# Substitutions in a minibinder against nucleoside 2-deoxyribosyltransferase

The target is nucleoside 2-deoxyribosyltransferase from Bacteria candidate phyla.

Target sequence: MKIFISHKFRGADKADLRIKLGEISFILEKNGHQTILYFRDKENWQTRNFPPGKVIKEAFKEIRKCDAVLALIDHRETSEGMLLEIGYAKALDKKIILLISKNLPSPTLEAIADKVLKFSNLKDFDKKLKNYGN

Starting binder, the first reference: MEIELSKEEIKEVIFKALEIARQAYISGKKNQKEIQKKFNELLEILKKASPENKKILYDKLQDSKELFPKNPHKFEEMIKYLQ

Folding the sequences together gives this model.
Amino acid sequence: MKIFISHKFRGADKADLRIKLGEISFILEKNGHQTILYFRDKENWQTRNFPPGKVIKEAFKEIRKCDAVLALIDHRETSEGMLLEIGYAKALDKKIILLISKNLPSPTLEAIADKVLKFSNLKDFDKKLKNYGN
Amino acid sequence: MEIELSKEEIKEVIFKALEIARQAYISGKKNQKEIQKKFNELLEILKKASPENKKILYDKLQDSKELFPKNPHKFEEMIKYLQ
């Protein structure tokens, strides 16, 4: 599948974020998926401070080309950008995959997701992805 | 001569290791010279790191061992300098 990776950006530790997203995207690629990741692909892992309207419009353009959106839920705080991306993808009948920390329940997102993968560490993610089959 | 890496510098080293592994995986035989150059630069940092930094890097890189399936020699070489 071609998978758009949605994640919280504002308020996240960018050094930690690069490591986590690097691992998630590489795990997906090792399992035969193509990944679209704005922080990597458009910002070269640097904080560019592009206007929010430009960022979300580019995200929508990329989501239209994808088969699925994988949303990383690893913070309690709501991300406007993530909610817009998930809602847009849902309206287009794209597959919604939640990769969600075990301690951060999100009942509304879990209810609309096609797959919920709860994790404590990214080794869990790799194992659950293989069991998911795609 | 030992170097003391800051917390942020340790994160940068881990990130660079992951990117090298990914680029080696997705590039196939293309760009191998550039990938090897970046890997050699990384090894110099690992080699010079303080014992305390090496322990932190070892623990963190072991968590990512499965990300080096096509490059087990690169992973083992990194671990060698951290022990």

All structures and binding outcomes here are computed, not measured, and may be mistaken.

1. If F15S+L18F+E19D were built, would it beat the reference at binding the target? Prediction: Probably not; it falls far short. In the reference's first helix, Phe15 rests against target Arg18 and Trp45, Leu18 meets target Ile19 and Glu23, and Glu19 grazes target Trp45. The candidate cannot be placed reliably. Losing the large ring at position 15 is a plausible cause, though the three substitutions cannot be separated.

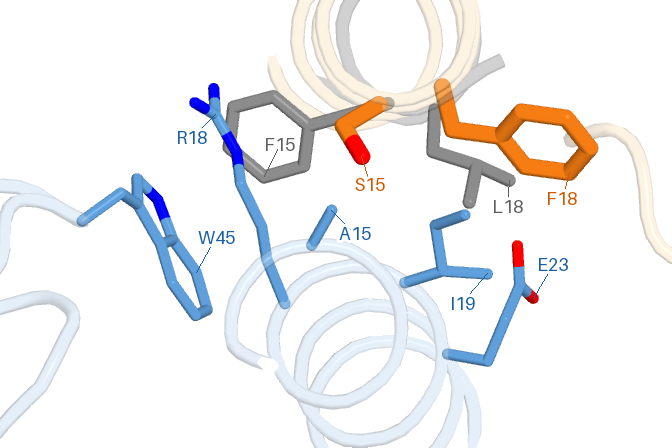
F15S and L18F beside target Ala15, Arg18, Ile19, Glu23 and Trp45, with old side chains gray, new ones orange and target residues blue. Only one of the repeated predictions is pictured each time, with dashes for its possible hydrogen bonds; the discussion ignores those that don't recur across predictions.

2. Is a colleague right to expect K11Y+R22Q+Y25Q to bind more poorly than the reference? Prediction: Yes, far more poorly. Binder Lys11 forms salt bridges with target Asp13 and Asp16, binder Arg22 pairs with target Glu29, and binder Tyr25 lies against target Phe26 and Lys30. The candidate has no dependable binding geometry, perhaps because neutral replacements cannot pair with those acids.

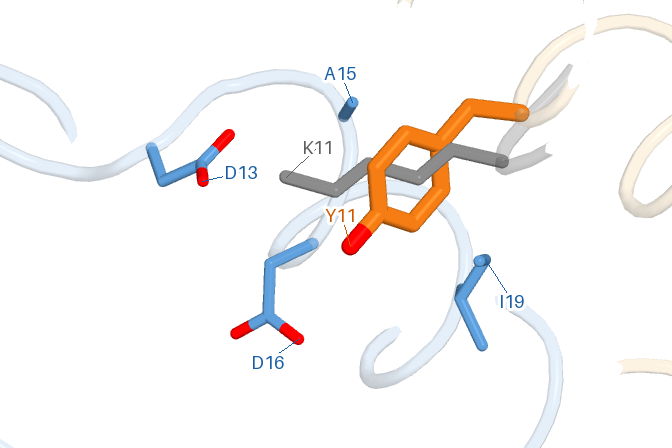
K11Y beside target Asp13, Ala15, Asp16 and Ile19.

3. Is complex formation favoured or disfavoured by F15D+E66Y+P69W? Prediction: Strongly disfavoured. Binder Glu66, in the third helix, makes a backbone hydrogen bond to target Lys30, which the binder's loop residue Pro69 also touches. The candidate puts bulky rings at both sites and a small acid in place of the ring that meets target Trp45. Any of these could be responsible, and no trustworthy complex emerges to show which.

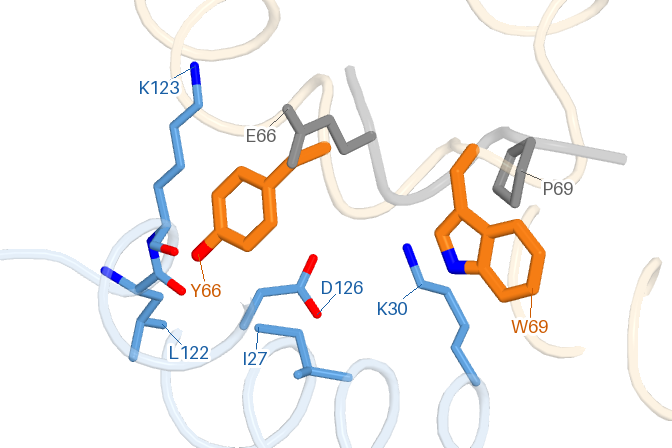
E66Y and P69W, laid onto the reference's pose, near target Ile27, Lys30, Leu122, Lys123 and Asp126.

4. Can Y25F be regarded as beneficial for engaging the target? Prediction: No, it is inconsequential. Like the tyrosine, binder Phe25 lies against target Phe26 and Lys30. It also reaches target Glu29, and binder Ala21 now touches target Phe26, without a clear gain. The hydroxyl seems dispensable when the ring remains. The reference keeps Tyr25.

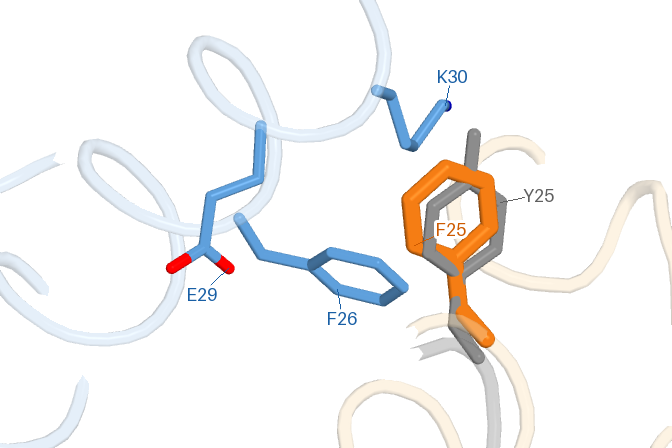
Y25F beside target Phe26, Glu29 and Lys30.

5. Would E12W+I14F+F15Q outperform the reference? Prediction: Probably not; it does much worse. Binder Glu12 normally forms a salt bridge with target Arg18, and binder Ile14 sits against target Ile19. The candidate removes that charge, enlarges position 14 and makes position 15 polar. Its placement is uncertain, so disruption of this patch is only an inference.

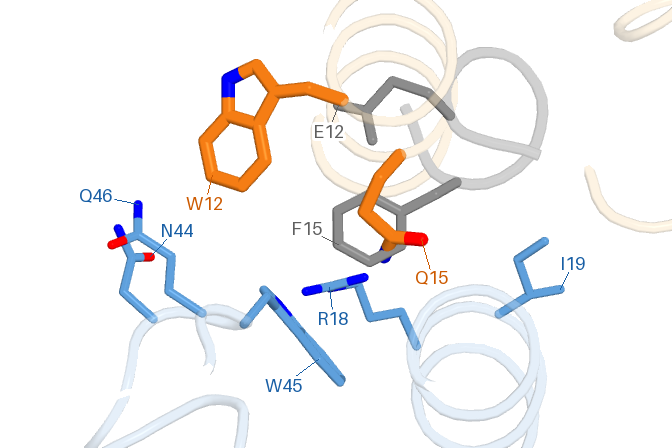
F15Q and E12W near target Arg18, Ile19, Asn44, Trp45 and Gln46.

6. Is it true that E12D+F15L+L18N weakens binding? Prediction: Yes, greatly. Aspartate keeps the charge at binder position 12 but has less reach toward target Arg18, leucine offers target Trp45 no ring, and asparagine puts a polar group beside target Ile19. The model settles on no credible arrangement. Similar charge or hydrophobicity may not suffice here, although L18N alone could account for the loss.

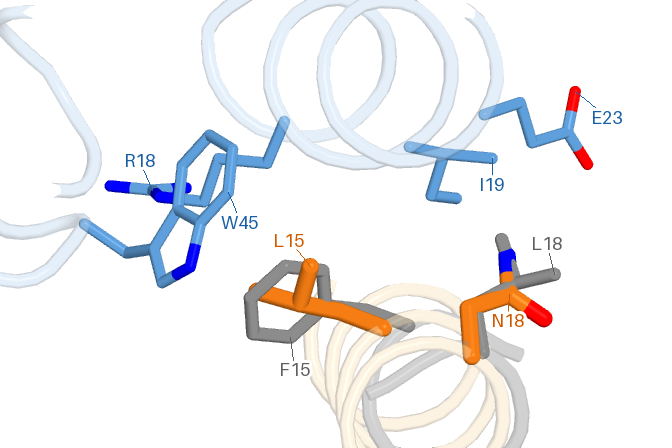
F15L and L18N beside target Arg18, Ile19, Glu23 and Trp45.

7. Does S64R favour or disfavour the complex? Prediction: It favours it. Ser64, in the binder's third helix, hydrogen-bonds to target Glu23. Arginine forms a salt bridge with that acid and lies against it, which probably outweighs binder Leu67 losing touch with target Lys30. This candidate becomes the reference.

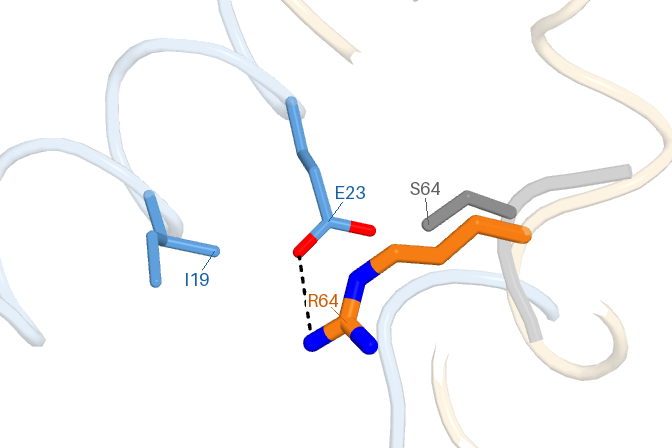
S64R beside target Ile19 and Glu23.

8. Does N40K+Y58A+K74L benefit engagement of the target? Prediction: No, it is detrimental. These positions, in the binder's second, third and fourth helices, make no lasting contact with the target before or after. Binder Pro69 even regains a contact with target Lys30, so the contacts do not explain the decline. The reference stands.

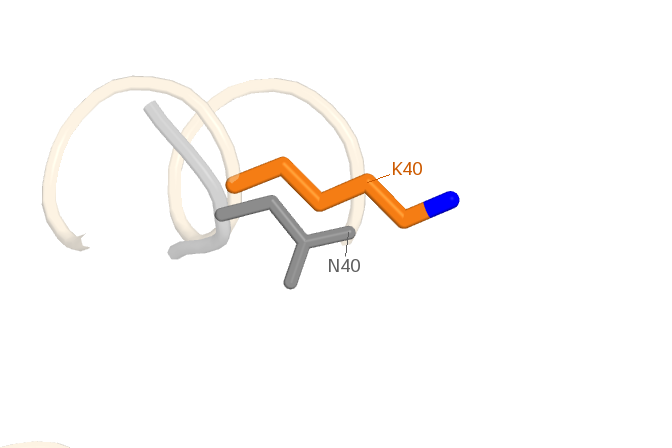
N40K, with no target residue close enough to draw.

9. Assuming P72L were made, would it bind better than the reference? Prediction: Probably not; they are about even. Neither proline nor leucine at this site in the binder's fourth helix touches the target consistently, which fits the lack of effect. Pro72 stays.

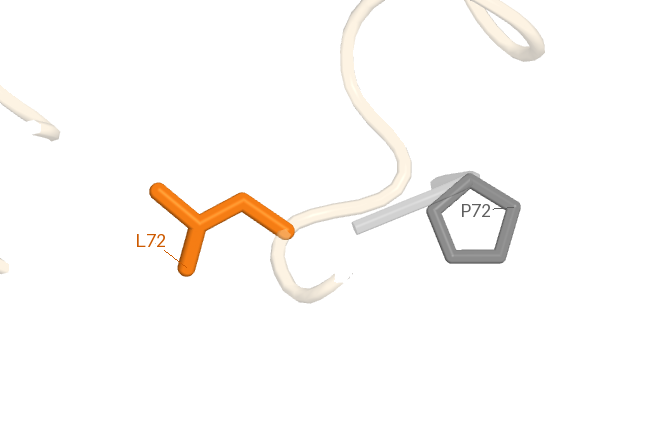
P72L, with the old binder laid onto the new pose and no target residue close enough to draw.

10. A colleague expects L67F+P69E+L82A to bind more poorly than the reference; is that so? Prediction: No, it binds more strongly. Binder Phe67 covers the same target residues as the leucine, Glu23, Phe26 and Ile27, with a broader surface. Binder Glu69 forms a salt bridge with target Lys30 where the proline had no steady contact, while binder position 82 stays off the interface. Binder Phe15 also picks up target Ile19, and binder Arg64 no longer lies against Glu23 but keeps its salt bridge. The ring and the new charge pair are both plausible contributors. All three substitutions enter the reference.

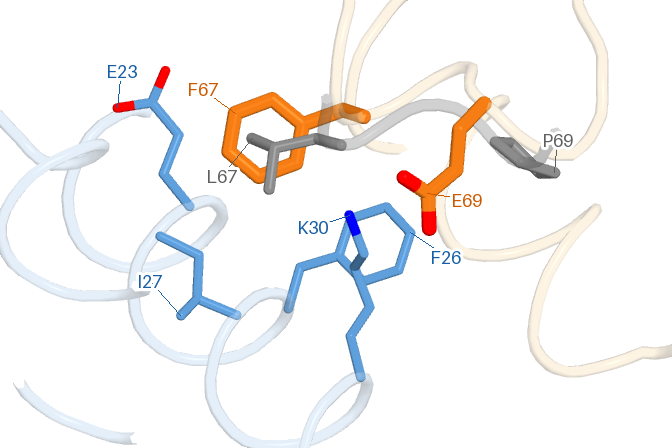
L67F and P69E beside target Glu23, Phe26, Ile27 and Lys30.

11. Is association favoured or disfavoured by K11R+L18F+F67W? Prediction: Heavily disfavoured. Binder Arg11 keeps the salt bridges to target Asp13 and Asp16 but loses the lysine's contact with Ile19. Binder Phe18 shifts from target Glu23 to Gly22 and Phe26, while binder Trp67 leaves target Phe26 and Ile27 for Ile19 and a hydrogen bond to Glu23. The binder also loses Arg64's salt bridge and Glu66's backbone hydrogen bond, and Glu66 comes near the like-charged target Glu23. The larger side chains seem to force a poorer fit, so none is kept.

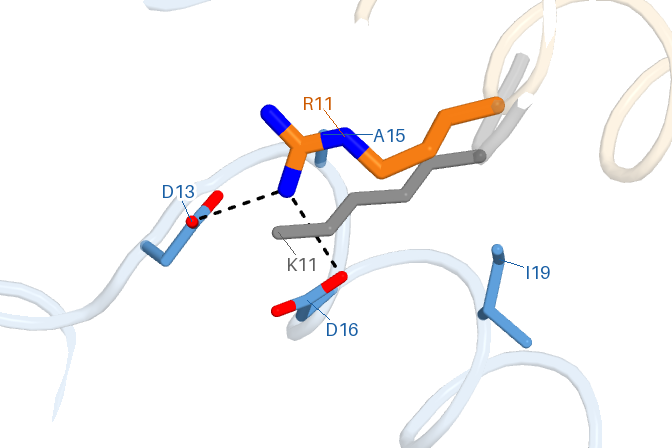
K11R beside target Asp13, Ala15, Asp16 and Ile19.

12. Can M1G+E66D+K74L be considered beneficial for binding? Prediction: Yes, it is beneficial. Binder Asp66 retains the backbone hydrogen bond to target Lys30 but sits near another acid, target Asp126, and binder Phe15 loses target Ile19. Binder positions 1 and 74 make no steady target contact, so the interface offers no evident reason for the gain. K74L also appears in candidate 8, which fares worse, leaving its own effect unknown. This candidate becomes the reference.

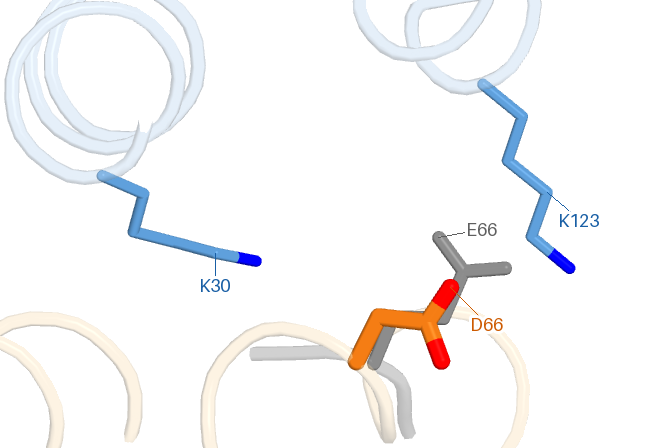
E66D beside target Lys30 and Lys123.

13. If built, would F15H+R22F+R64Y surpass the reference? Prediction: Probably not; it trails by a wide margin. Uncharged rings replace the binder arginines that pair with target Glu29 and Glu23, and a smaller, more polar ring replaces binder Phe15 against target Arg18 and Trp45. No reliable complex results, which is consistent with those charge pairs mattering.

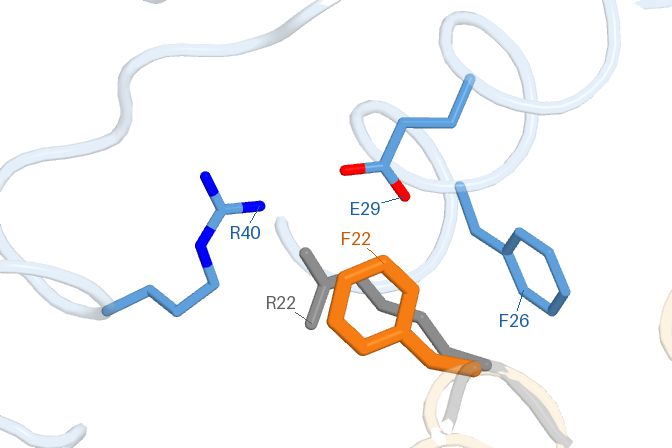
R22F, laid onto the reference's pose, near target Phe26, Glu29 and Arg40.

14. Is it true that E19A makes a poorer binder than the reference? Prediction: No, binding is comparable. Binder Glu19 only brushes target Trp45, and alanine gives up even that, so the contact appears to contribute little. The reference keeps Glu19.

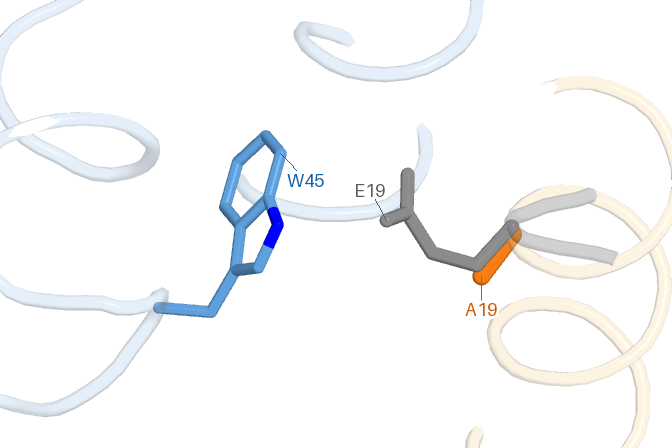
E19A near target Trp45.

15. Does R22L favour or disfavour complex formation? Prediction: It strongly disfavours it. Binder Arg22 lies against target Phe26 and Arg40 and forms a salt bridge with Glu29. Leucine keeps only the Phe26 contact. Binder Asp66 also loses its hydrogen bond to target Lys30, although binder Phe15 regains target Ile19. Arginine's reach and charge pairing apparently outweigh any repulsion from target Arg40, a reading that also fits the glutamine and phenylalanine in candidates 2 and 13. Arg22 stays.

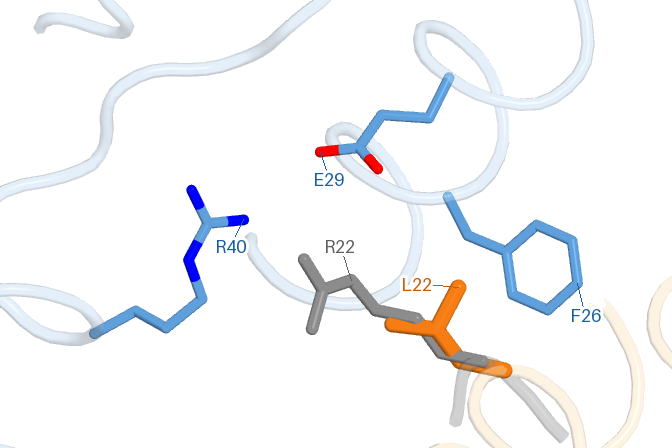
R22L beside target Phe26, Glu29 and Arg40.

16. Is E8Y beneficial for engaging the target? Prediction: No, it makes little difference. Binder Glu8 sits near the like-charged target Asp13, whereas tyrosine removes that pairing and touches target Ala15. Neither interaction seems to count for much at this end of the first helix, and the reference is unchanged.

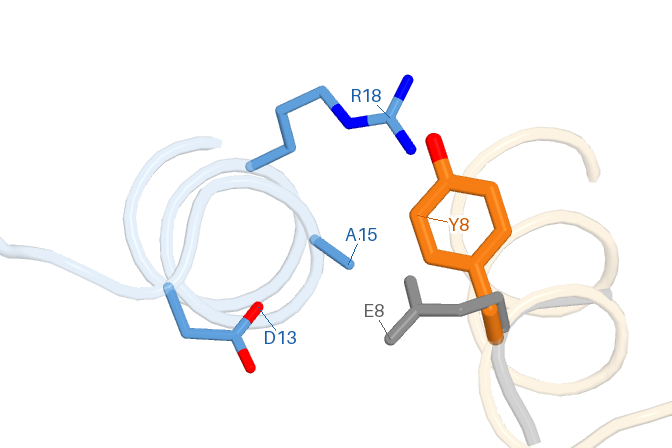
E8Y near target Asp13, Ala15 and Arg18.

The best design overall is candidate 12, which carries M1G+S64R+E66D+L67F+P69E+K74L+L82A. It is predicted to bind far better than the starting binder, with a confidently modelled interface.

Final sequence: GEIELSKEEIKEVIFKALEIARQAYISGKKNQKEIQKKFNELLEILKKASPENKKILYDKLQDRKDFFEKNPHLFEEMIKYAQ

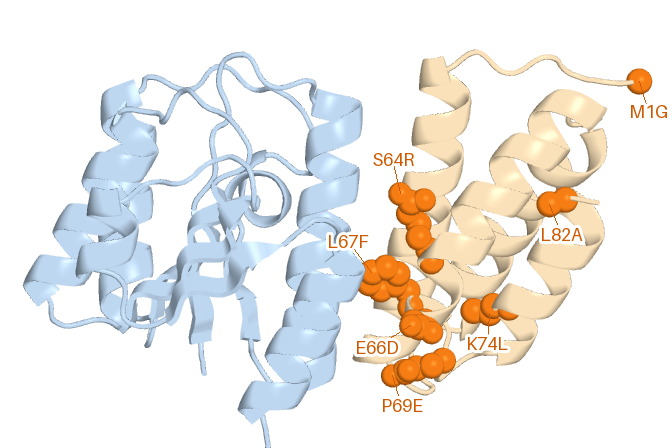
The whole final complex, with the target pale blue, the binder pale orange and side chains that differ from the start as orange spheres.

For this target, the predictions favour complementary charges around well-fitted nonpolar contacts. The clearest evidence, from single substitutions, supports arginine at binder position 22, facing target Glu29, and at position 64, facing target Glu23. The best design also pairs its Lys11 with target Asp13 and Asp16, its Glu12 with target Arg18, and its Glu69 with target Lys30, which binder Asp66 engages through a backbone hydrogen bond.

The favoured packing uses binder Phe15 against target Arg18 and Trp45, aliphatic side chains at binder positions 14 and 18 against target Ile19 and Glu23, and binder Phe67 against target Glu23, Phe26 and Ile27. Either tyrosine or phenylalanine serves at position 25. Every candidate that replaces Phe15 fares far worse, though always with other substitutions present.

The predictions argue against removing the charge at binder position 22 and against enlarging positions 11, 18 and 67 together. Positions 8, 19 and 72 tolerate the substitutions tried, but combined changes away from the interface can still lower predicted binding.